Designing an antibody Fv against a thioredoxin family protein

The target is a thioredoxin family protein from Actinomycetes, possibly a single domain of it, and its residues carry no prefix: MTRQRRQIILLTQADCALCDHAKRVLVRVAADHPLAVEEIGLDTPAGRDLAVRHGVLFAPGVLLDGTPFGYGRLSEKKLRKALTRHAPPRTHE

The starting Fv has heavy (H:) and light (L:) chains, each numbered sequentially: VH: EVQLVESGGGLVQPGGSLRLSCAASGFTVSDYSMNWVRQAPGKGLEWVANIHRYTGKKYYVDSVRGRFTISRDNAKNSLYLQMNSLRAEDTAVYYCARFPPFTIIPNEEADYYWGQGTLVTVSS VL: DIQMTQSPSTLSASVGDRVTITCRASQSVRSSLAWYQQKPRKAPKLLIYKASNLQSGVPSRFSGSGSGTEFTLTISSLQPDDFATYYCQQYYDDSGTFGGGTKVEIK

Backbone model:
């Protein structure tokens, strides 16, 4: 069975310790799970739009495969559990 | 392998319209933010328009807002630029481009792609 | 829109010279900054992305540094293939704005 890269969007702001923490978590998890991770600033039009759409109240916001995963302090344990769940194949948004 | 091929350029009078096309192969165009960039003869690169992969929202440089429309057709795997009310200042080579991603993962290669360009000349 | 100010606009150099090109953003673009090389009648070629990451296949004499609002492209020892025009580009705010370019000419 071929593993698909799971898609992560990290919504961040400047001078954000929780964003730095989330980046360290994502780098560690990417060593064990195929991830594609894109960072989008909350002070950009796209970042503001995504934060409003998905109810992200505090940086960082995390989207997994196009759906909200959480915001604030990223839990490595919660993320690893989510990555072991079956993800439907996605061809396009 | 990935290719971007622009077409639809040509000579047009001021006030006229053109539609540029960009056919993508080797990747799905709706999975990425896509851009138009232009370069007037002997001048630098100027970003023109973007359509965002996740939101689908469209962004334009001020000089073309209200006159140009970026769009995509997922069935044809293509990007378009509708250019209306053309001016002499719009004369340029137009490139279709996918810019490098802002990735967090260390040592990932950046996939980026530019077409070869299509020339638009706006002249009386 | 974020403005990108690139300097110098033209630079004369000899093979073997160390070349430094600078780019300033009107507001922070964090590290979302790319450097391109362009030769006449060709599409731009990516050299550096994310301010300091060397693109695969690009010689190690190219390097980038900076973050926030100030960025530098350095060519440690200029080679004949490096005479070209160079552009910085921010891709932070969905606008993709380019600097004005730096033409590197043979002295």
């Amino acid at each position: 069975m071929t593993r698909q890269r799971r898609q992560i969007i990290l919504l961040t702001q400047a001078d954000c310790a929780l964003c730095d923490h989330a980046k360290r978590v994502l780098v560690r998890v990417a060593a064990d799970h195929p991830l594609a991770v894109e960072e989008i600033g909350l002070d950009t039009p796209a970042g503001r739009d995504l934060a409003v759409r998905h109810g992200v109240l505090f940086a960082p916001g995390v989207l997994l495969d196009g759906t909200p995963f959480g915001y604030g302090r990223l839990s490595e344990k919660k993320l690893r559990k989510a990555l072991t769940r079956h993800a439907p194949p996605r061809t396009h948004e | 392998e990935v290719q971007l091929v622009e077409s639809g350029g040509g000579l047009v009078q001021p006030g006229g319209s053109l539609r540029l096309s960009c056919a993508a192969s080797g990747f799905t165009v709706s999975d990425y933010s896509m851009n138009w960039v232009r370069q007037a003869p002997g001048k630098g690169l100027e970003w023109v328009a973007n359509i965002h992969r996740y939101t689908g929202k469209k962004y334009y440089v001020d000089s073309v807002r209200g006159r140009f429309t970026i769009s995509r057709d997922n069935a044809k795997n293509s990007l378009y630029l509708q250019m209306n009310s053309l001016r002499a200042e719009d004369t340029a080579v137009y490139y279709c481009a996918r810019f490098p991603p802002f990735t967090i993962i260390p040592n990932e290669e950046a996939d980026y792609y530019w077409g070869q360009g299509t020339l638009v000349t706006v002249s009386s | 829109d974020i403005q990108m100010t690139q300097s110098p606009s033209t630079l004369s150099a000899s093979v073997g010279d160390r070349v430094t090109i600078t780019c300033r953003a009107s507001q922070s673009v964090r590290s979302s900054l790319a450097w391109y090389q362009q030769k006449p009648r060709k599409a731009p070629k990516l050299l550096i992305y994310k301010a300091s990451n060397l693109q695969s296949g690009v010689p190690s004499r190219f390097s980038g540094s900076g973050s926030g609002t100030e960025f530098t492209l350095t060519i440690s020892s200029l080679q004949p293939d490096d005479f070209a025009t160079y552009y910085c580009q921010q891709y932070y705010d969905d606008s993709g704005t380019f600097g004005g370019g730096t033409k590197v000419e043979i002295k």

All structures and all effects of mutations described here are computed predictions, not measurements.

1. Might a mutant with threonine in place of H:Pro106 be expected to bind the target more poorly? No; binding should be similar. In CDR-H3, the proline rests against Val27 on a target helix, whereas the threonine finds no lasting partner. Meanwhile H:Tyr54 picks up a hydrogen bond to Glu38 and contact with Leu50. Either the proline contributes little or these gains offset its loss. The starting design remains the current lead.

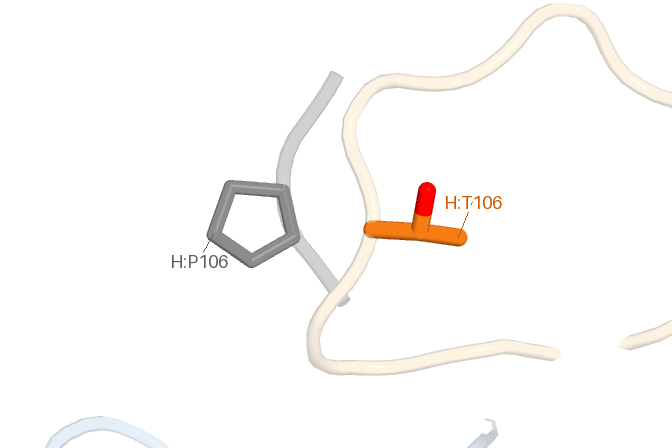
Threonine in place of H:Pro106, with the old binder overlaid on the new pose and no target residue near enough to draw; in the close-ups, old side chains are gray, new ones orange and target residues blue. The close-ups each come from a single predicted structure, whose polar contacts are dashed; the discussion ignores those that don't recur across predictions.

2. Take phenylalanine in place of H:Tyr54, asparagine in place of H:Pro106, and serine in place of both L:Arg30 and L:Asp93: is this mutant predicted to bind more or less avidly than the current lead? Far less avidly. In CDR-L1, L:Arg30 forms salt bridges with Glu39 and Asp43, hydrogen-bonds to Thr12 and leans on Gln13, and the serine keeps none of this. H:Phe54 still covers Ile9 and adds Ile40, but H:Asn106 gives up Val27, and H:Thr103 loses its hydrogen bond to the Val37 backbone. L:Ser93, like the aspartate, only grazes the target. The missing arginine is a natural suspect, though this mutant cannot single it out.

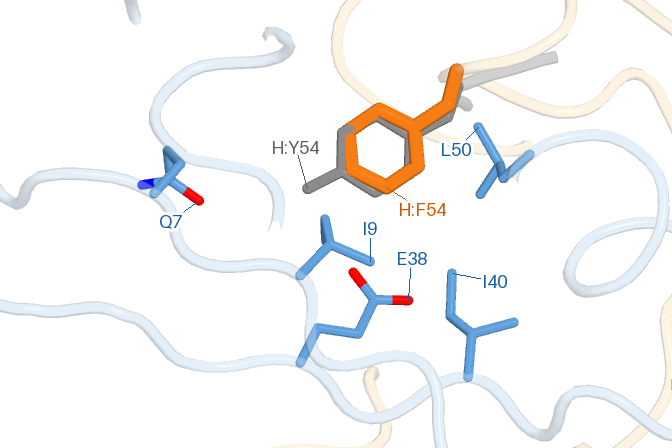
Phenylalanine in place of H:Tyr54, with target Ile9, Glu38, Ile40 and Leu50.

3. Would serine in place of H:Tyr54, leucine in place of H:Tyr59, histidine in place of H:Phe102 and phenylalanine in place of L:Tyr92 be a gain or a loss for predicted binding? A large loss. The original aromatic rings lie against Ile9, Pro45, Glu39 and the loop around Asp43, respectively. Shrinking or repolarizing so many at once plausibly weakens the fit, and phenylalanine lacks the hydroxyl with which tyrosine can bond to Asp43. The mutant cannot be placed reliably on the target, however, so its contacts are unknown.

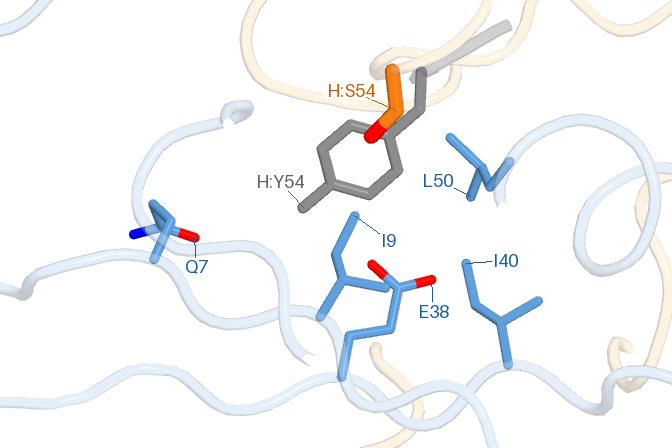
Serine in place of H:Tyr54, with target Ile9, Glu38, Ile40 and Leu50.

4. Is predicted binding gained or reduced with serine in place of L:Arg30 on its own? Reduced. The links to Thr12, Gln13, Glu39 and Asp43 all disappear. Arginine brings a positive charge on a long arm to this acidic patch, while serine is neutral and apparently too short to reach. The drop is smaller than in the second mutant, which suggests that the other mutations there added to the damage.

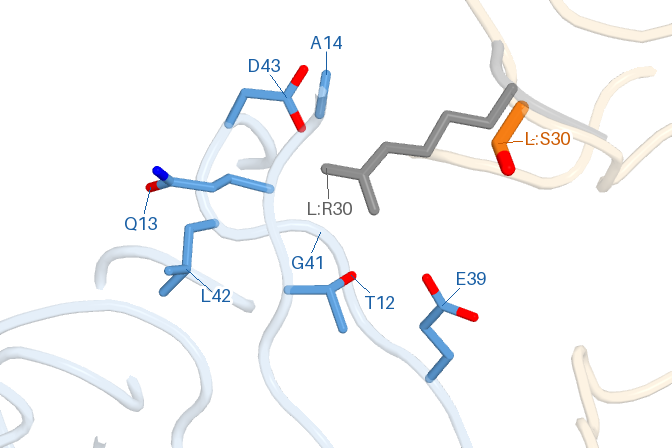
Serine in place of L:Arg30, with target Thr12, Gln13, Glu39 and Asp43.

5. Might serine in place of H:Thr28 be expected to weaken binding? No; it should stay about the same. Neither residue at this CDR-H1 position keeps in contact with the target, so removing a methyl group presumably costs the interface nothing. The mutation is not kept.

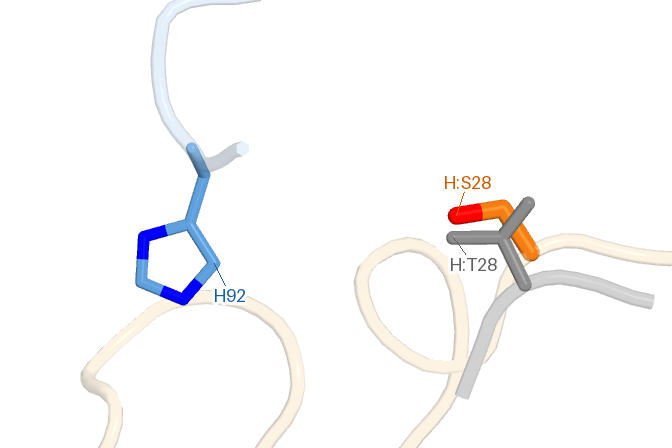
Serine in place of H:Thr28, with target His92.

6. With tryptophan in place of H:His52, should the mutant bind more or less avidly than the current lead? Less avidly, by prediction. The CDR-H2 histidine sits against Ala46, and the larger ring reaches Ile40 and Leu50 as well, while H:Tyr54 gains a hydrogen bond to Glu38. Yet nearby H:Thr55 loses its packing against Asp49 and Leu50. The bulk seems to prise a neighbor off the target helix, so a side chain that touches more can still make a poorer interface.

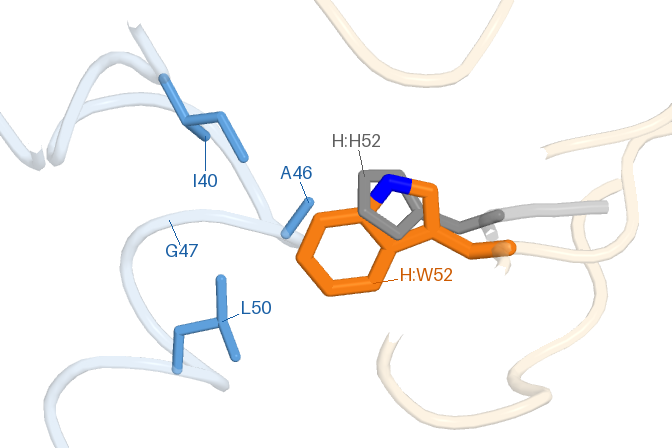
Tryptophan in place of H:His52, with target Ile40, Ala46 and Leu50.

7. Would asparagine in place of L:Tyr92 be a gain or a loss for modelled binding? A large loss. From CDR-L3, the tyrosine lies across Gly41, Asp43 and Thr44 and hydrogen-bonds to Asp43. Asparagine merely brushes Thr44, and L:Arg30 loses a hydrogen bond to Thr12 too. An amide can make hydrogen bonds, but this target loop appears to need the reach and flat face of the ring, which may also steady the arginine.

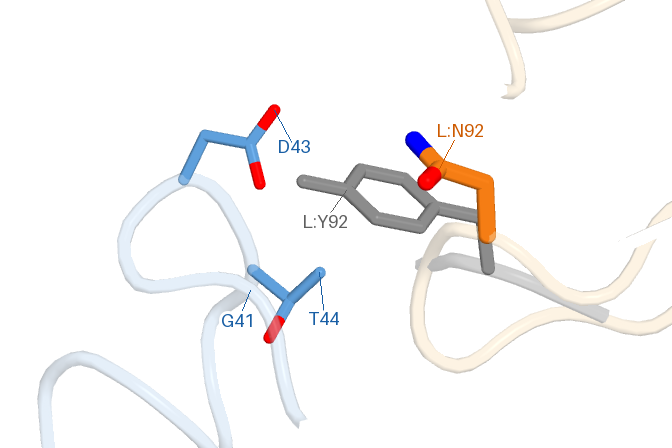
Asparagine in place of L:Tyr92, with target Gly41, Asp43 and Thr44.

8. Is computed binding gained or reduced with glycine in place of H:Ser30? Neither; it is essentially unchanged. This CDR-H1 position has no persistent target contact before or after. H:Tyr54 again picks up Glu38 and Leu50, as in the first mutant, and again without evident benefit. The starting design is still the current lead.

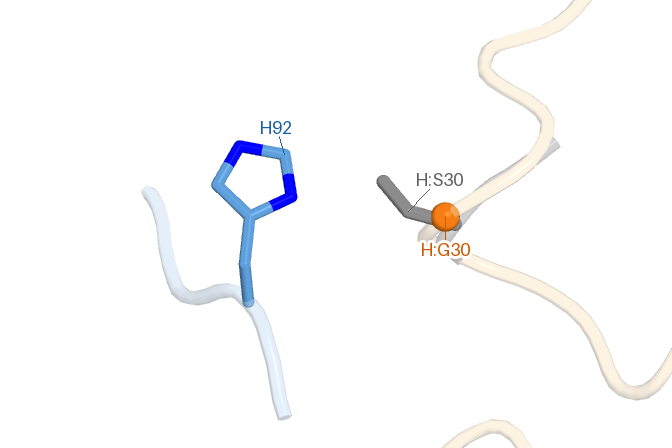
Glycine in place of H:Ser30, with target His92.

9. Might the mutant with leucine in place of L:Asp94 be expected to bind more poorly? Yes, poorer binding is expected. The CDR-L3 aspartate nestles against Pro45 and Ala46 and hydrogen-bonds to the Ala46 backbone. Exposed backbone NH groups at the start of a helix suit a carboxylate, and leucine has nothing to offer them. It keeps only the contact with Ala46, while H:His52 slips off Ala46 and H:Thr55 loses packing against target Asp49 and Arg53.

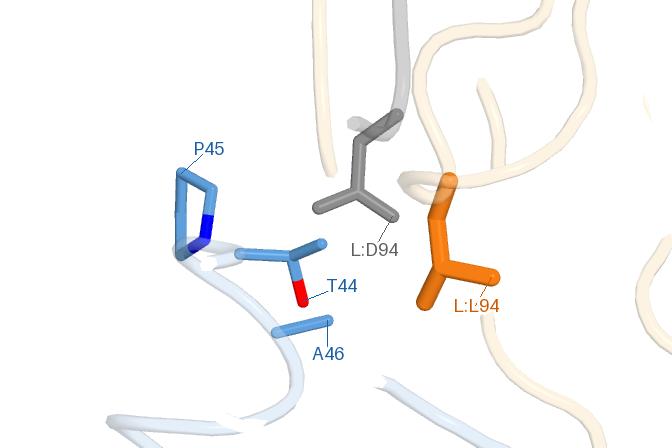
Leucine in place of L:Asp94, with target Thr44, Pro45 and Ala46.

10. Does lysine in place of L:Arg30 make for more or less avid binding in the prediction? Less avid. Lysine preserves the charge and the salt bridge with Glu39, but lets go of Thr12, Gln13 and Asp43. Set beside the serine result, this implies that charge alone is not enough. Arginine's broad guanidinium group can serve several partners at once in a way that lysine's amino group does not match here.

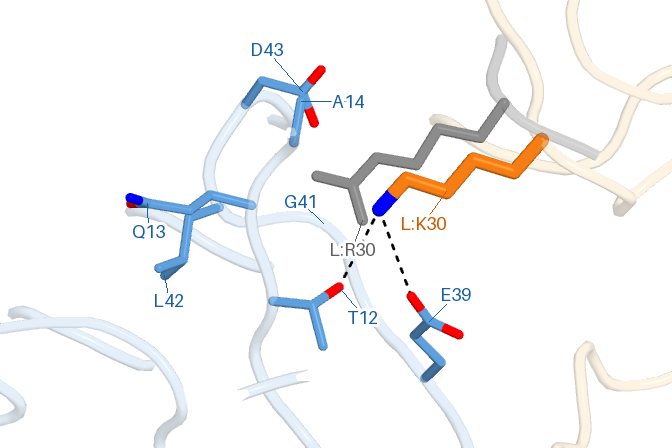
Lysine in place of L:Arg30, with target Thr12, Gln13, Glu39 and Asp43.

11. Would tyrosine in place of H:Arg53 be a gain or a loss for expected binding? Neither one. The CDR-H2 arginine forms a salt bridge with Glu38 on a target strand, and tyrosine replaces it with a hydrogen bond and packing against the same residue. H:Tyr54 also gains contact with Leu50 and hydrogen bonds to target His54 and the Gly66 backbone. The exchange looks roughly even, so a positive charge seems optional here. The arginine stays.

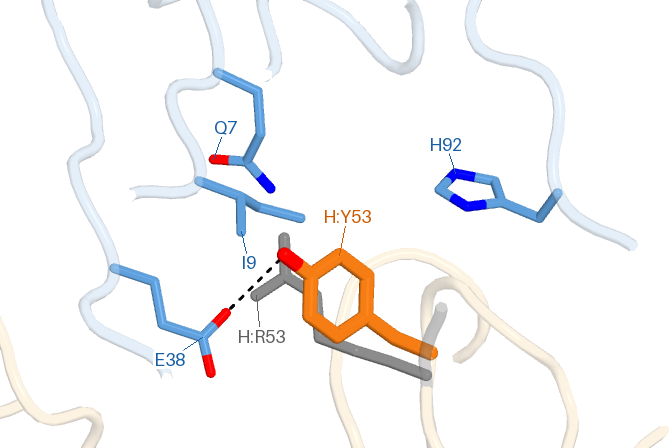
Tyrosine in place of H:Arg53, with target Gln7, Ile9 and Glu38.

12. Is predicted binding gained or reduced with methionine in place of H:Phe102? Gained. This CDR-H3 residue pairs with Glu39 through a hydrogen bond between their backbones, which survives the mutation. The ring's packing against Glu39 goes, and H:Tyr54 gains contact with Leu50. These contacts do not really explain the improvement, although a slimmer, flexible side chain may sit more easily beside the strand. The mutant becomes the current lead.

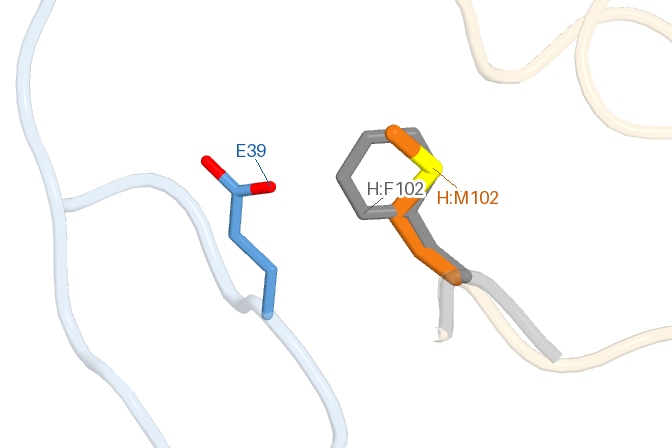
Methionine in place of H:Phe102, with target Glu39.

13. Might we expect poorer binding with lysine in place of H:Arg53, phenylalanine in place of H:Tyr59, asparagine in place of L:Tyr92 and arginine in place of L:Asp94? Yes, much poorer binding is expected. The original residues engage Glu38, Pro45, the Asp43 loop and the Ala46 backbone, respectively, and no trustworthy pose emerges to show what replaces those contacts. Asparagine at L:92 was already very costly alone in the starting design and may be enough to explain the result. Reversing the charge at L:94 could add to it.

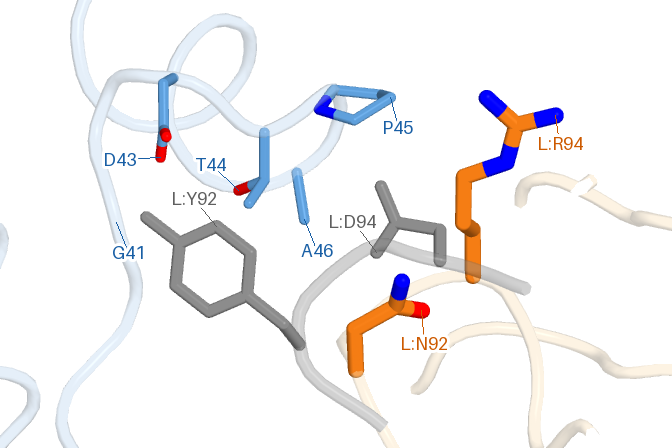
Asparagine in place of L:Tyr92 and arginine in place of L:Asp94, with target Gly41, Asp43, Thr44, Pro45 and Ala46.

14. Now take asparagine in place of H:His52, threonine in place of H:Pro106, aspartate in place of H:Asn107 and phenylalanine in place of H:Tyr112: should this mutant bind more or less avidly than the current lead? More avidly, the prediction says. H:Thr106 leaves Val27 for Arg5 and Ala36, H:Ile104 gains a backbone hydrogen bond with Val37, and H:Pro101 and H:Tyr54 settle against Glu38. H:Asn52 only skims Ala46, and H:107 and H:112 in CDR-H3 have no regular target contact before or after. In exchange, H:Asp31 loses a salt bridge with Arg90, and L:Arg30 loses its packing on Gln13 and its bridge to Asp43.

A closer fit of CDR-H3 along the target strand may outweigh those losses. No single mutation earns the credit, and the threonine alone made little difference in the starting design. All four are carried forward in the new current lead.

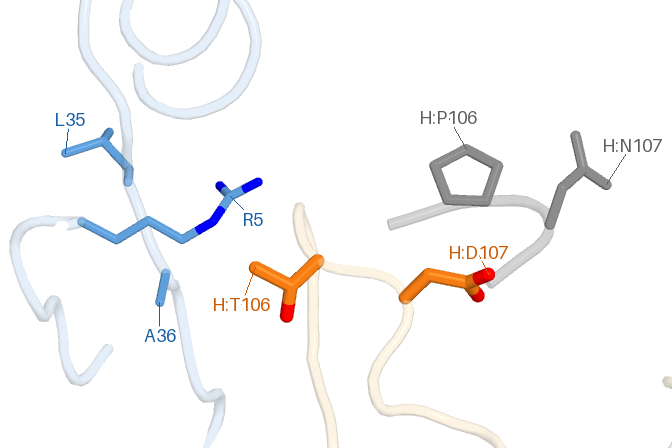
Threonine in place of H:Pro106 and aspartate in place of H:Asn107, with the old binder overlaid on the new pose and target Arg5, Leu35 and Ala36 drawn.

15. Would tryptophan in place of H:Met102 be a gain or a loss for computed binding? A loss. In the current lead, the methionine packs against Glu39 as well as bonding to its backbone. Tryptophan does both and adds a further hydrogen bond to Glu39, so the contacts alone do not account for the decline. Since methionine also outdid phenylalanine, a bulky, rigid ring may simply fit less well here.

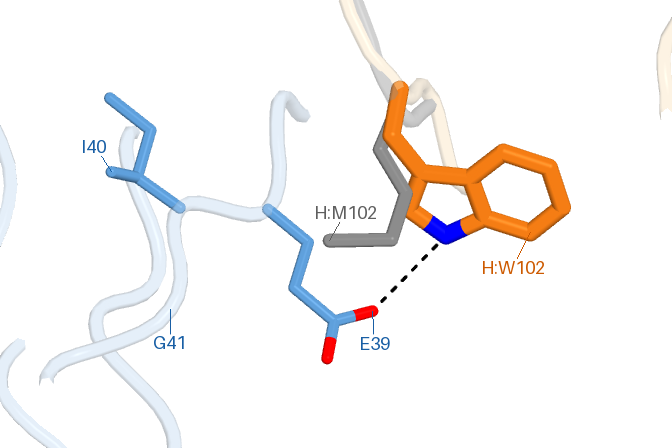
Tryptophan in place of H:Met102, with target Glu39, Ile40 and Gly41.

16. Is predicted binding gained or reduced with proline in place of H:Arg53, methionine in place of H:Tyr54, valine in place of H:Thr103 and leucine in place of H:Ile105? Greatly reduced. Proline abandons the salt bridge with Glu38, and methionine keeps Ile9, Ile40 and Leu50 but loses the tyrosine's hydrogen bond and packing with Glu38. H:Val103 hardly meets Val37, much like the threonine, while H:Leu105 trades Ala30 for Leu26 and H:Thr106 leaves Ala36. Stripping Glu38 of its polar partners is a plausible cause, and proline may also distort CDR-H2, but the effects cannot be separated.

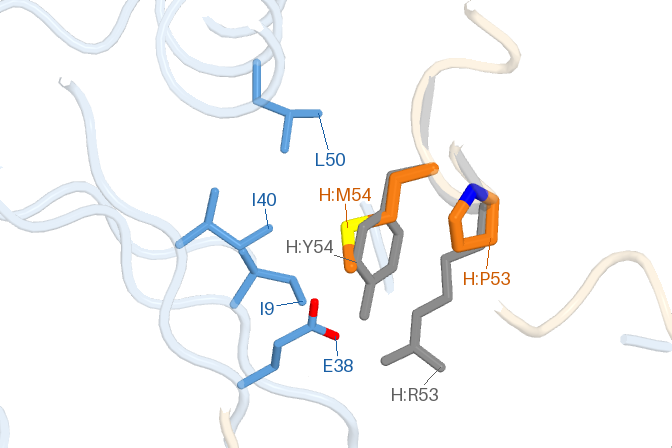
Methionine in place of H:Tyr54 and proline in place of H:Arg53, with target Ile9, Glu38, Ile40 and Leu50.

17. Might valine in place of H:Ile105 be expected to bind more poorly? No; binding should be similar. This CDR-H3 isoleucine occupies a hydrophobic patch between helix and strand, formed by Val27, Ala30 and Val37. Valine retains those partners and also meets Leu35 and Ala36. The patch appears content with either branched side chain, and the current lead keeps its isoleucine.

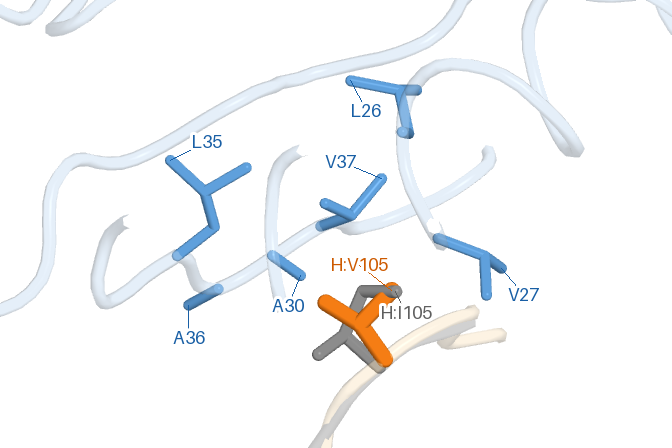
Valine in place of H:Ile105, with target Val27, Ala30, Leu35, Ala36 and Val37.

18. With glutamate in place of H:Asn52, tryptophan in place of H:Tyr59, asparagine in place of H:Met102 and serine in place of L:Asp93, is binding predicted to be more or less avid? Far less avid. H:Glu52 presses against Ala46 and H:Trp59 stays on Pro45, but H:Thr55 loses its packing against Asp49 and its backbone hydrogen bond to target Arg53. H:Asn102 swaps packing on Glu39 for another hydrogen bond, L:Ser93 loosens from Thr44, and H:Thr106 leaves Ala36. New contacts from H:Ile105 to Leu26 and from L:Asp94 to the Ala46 backbone evidently do not compensate. As with tryptophan at H:52, a larger residue there accompanies a loosened H:Thr55, though any of these mutations could contribute.

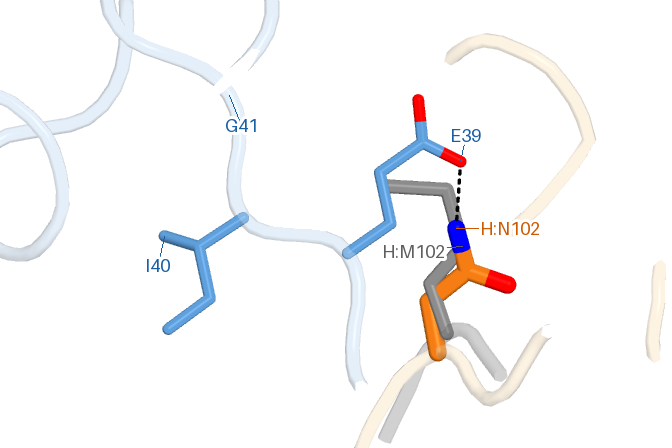
Asparagine in place of H:Met102, with target Glu39, Ile40 and Gly41.

The best design overall is the fourteenth mutant, which carries H:Asn52, H:Met102, H:Thr106, H:Asp107 and H:Phe112. It has a confidently modelled interface and is predicted to bind far better than the starting design.

Its sequence is: VH: EVQLVESGGGLVQPGGSLRLSCAASGFTVSDYSMNWVRQAPGKGLEWVANINRYTGKKYYVDSVRGRFTISRDNAKNSLYLQMNSLRAEDTAVYYCARFPPMTIITDEEADFYWGQGTLVTVSS VL: DIQMTQSPSTLSASVGDRVTITCRASQSVRSSLAWYQQKPRKAPKLLIYKASNLQSGVPSRFSGSGSGTEFTLTISSLQPDDFATYYCQQYYDDSGTFGGGTKVEIK

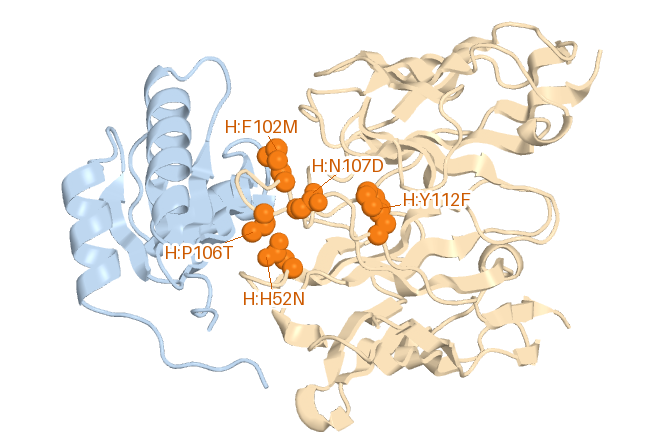
The final complex, with the target in pale blue, the binder in pale orange and the side chains that differ from the start as orange spheres.

What does this target want from a binder? The predictions favor a CDR-H3 that lies along its strand, with backbone hydrogen bonds from H:102 to Glu39 and from H:Ile104 to Val37. They prefer flexible methionine to phenylalanine or tryptophan at H:102, and accept isoleucine or valine at H:105 against Val27, Ala30 and Val37. In CDR-H2, they support a partner for Glu38 at H:53, either arginine or tyrosine. The best design also has H:Tyr54 spanning Glu38 and the hydrophobic Ile9, Ile40 and Leu50, with H:Thr55, H:Lys57 and H:Tyr59 along the helix from Pro45 to target Arg53, though none of these was changed alone.

On the light chain, the predictions favor arginine at L:30 for Thr12 and Glu39, despite its closeness to the positive Lys23 in the final pose. They also favor tyrosine at L:92 for Asp43 and Thr44, and aspartate over leucine at L:94. They weigh against replacing that tyrosine with a small polar residue, treating lysine as equivalent to arginine at L:30, and adding bulk at H:52 or H:102, even when the larger side chain makes new contacts.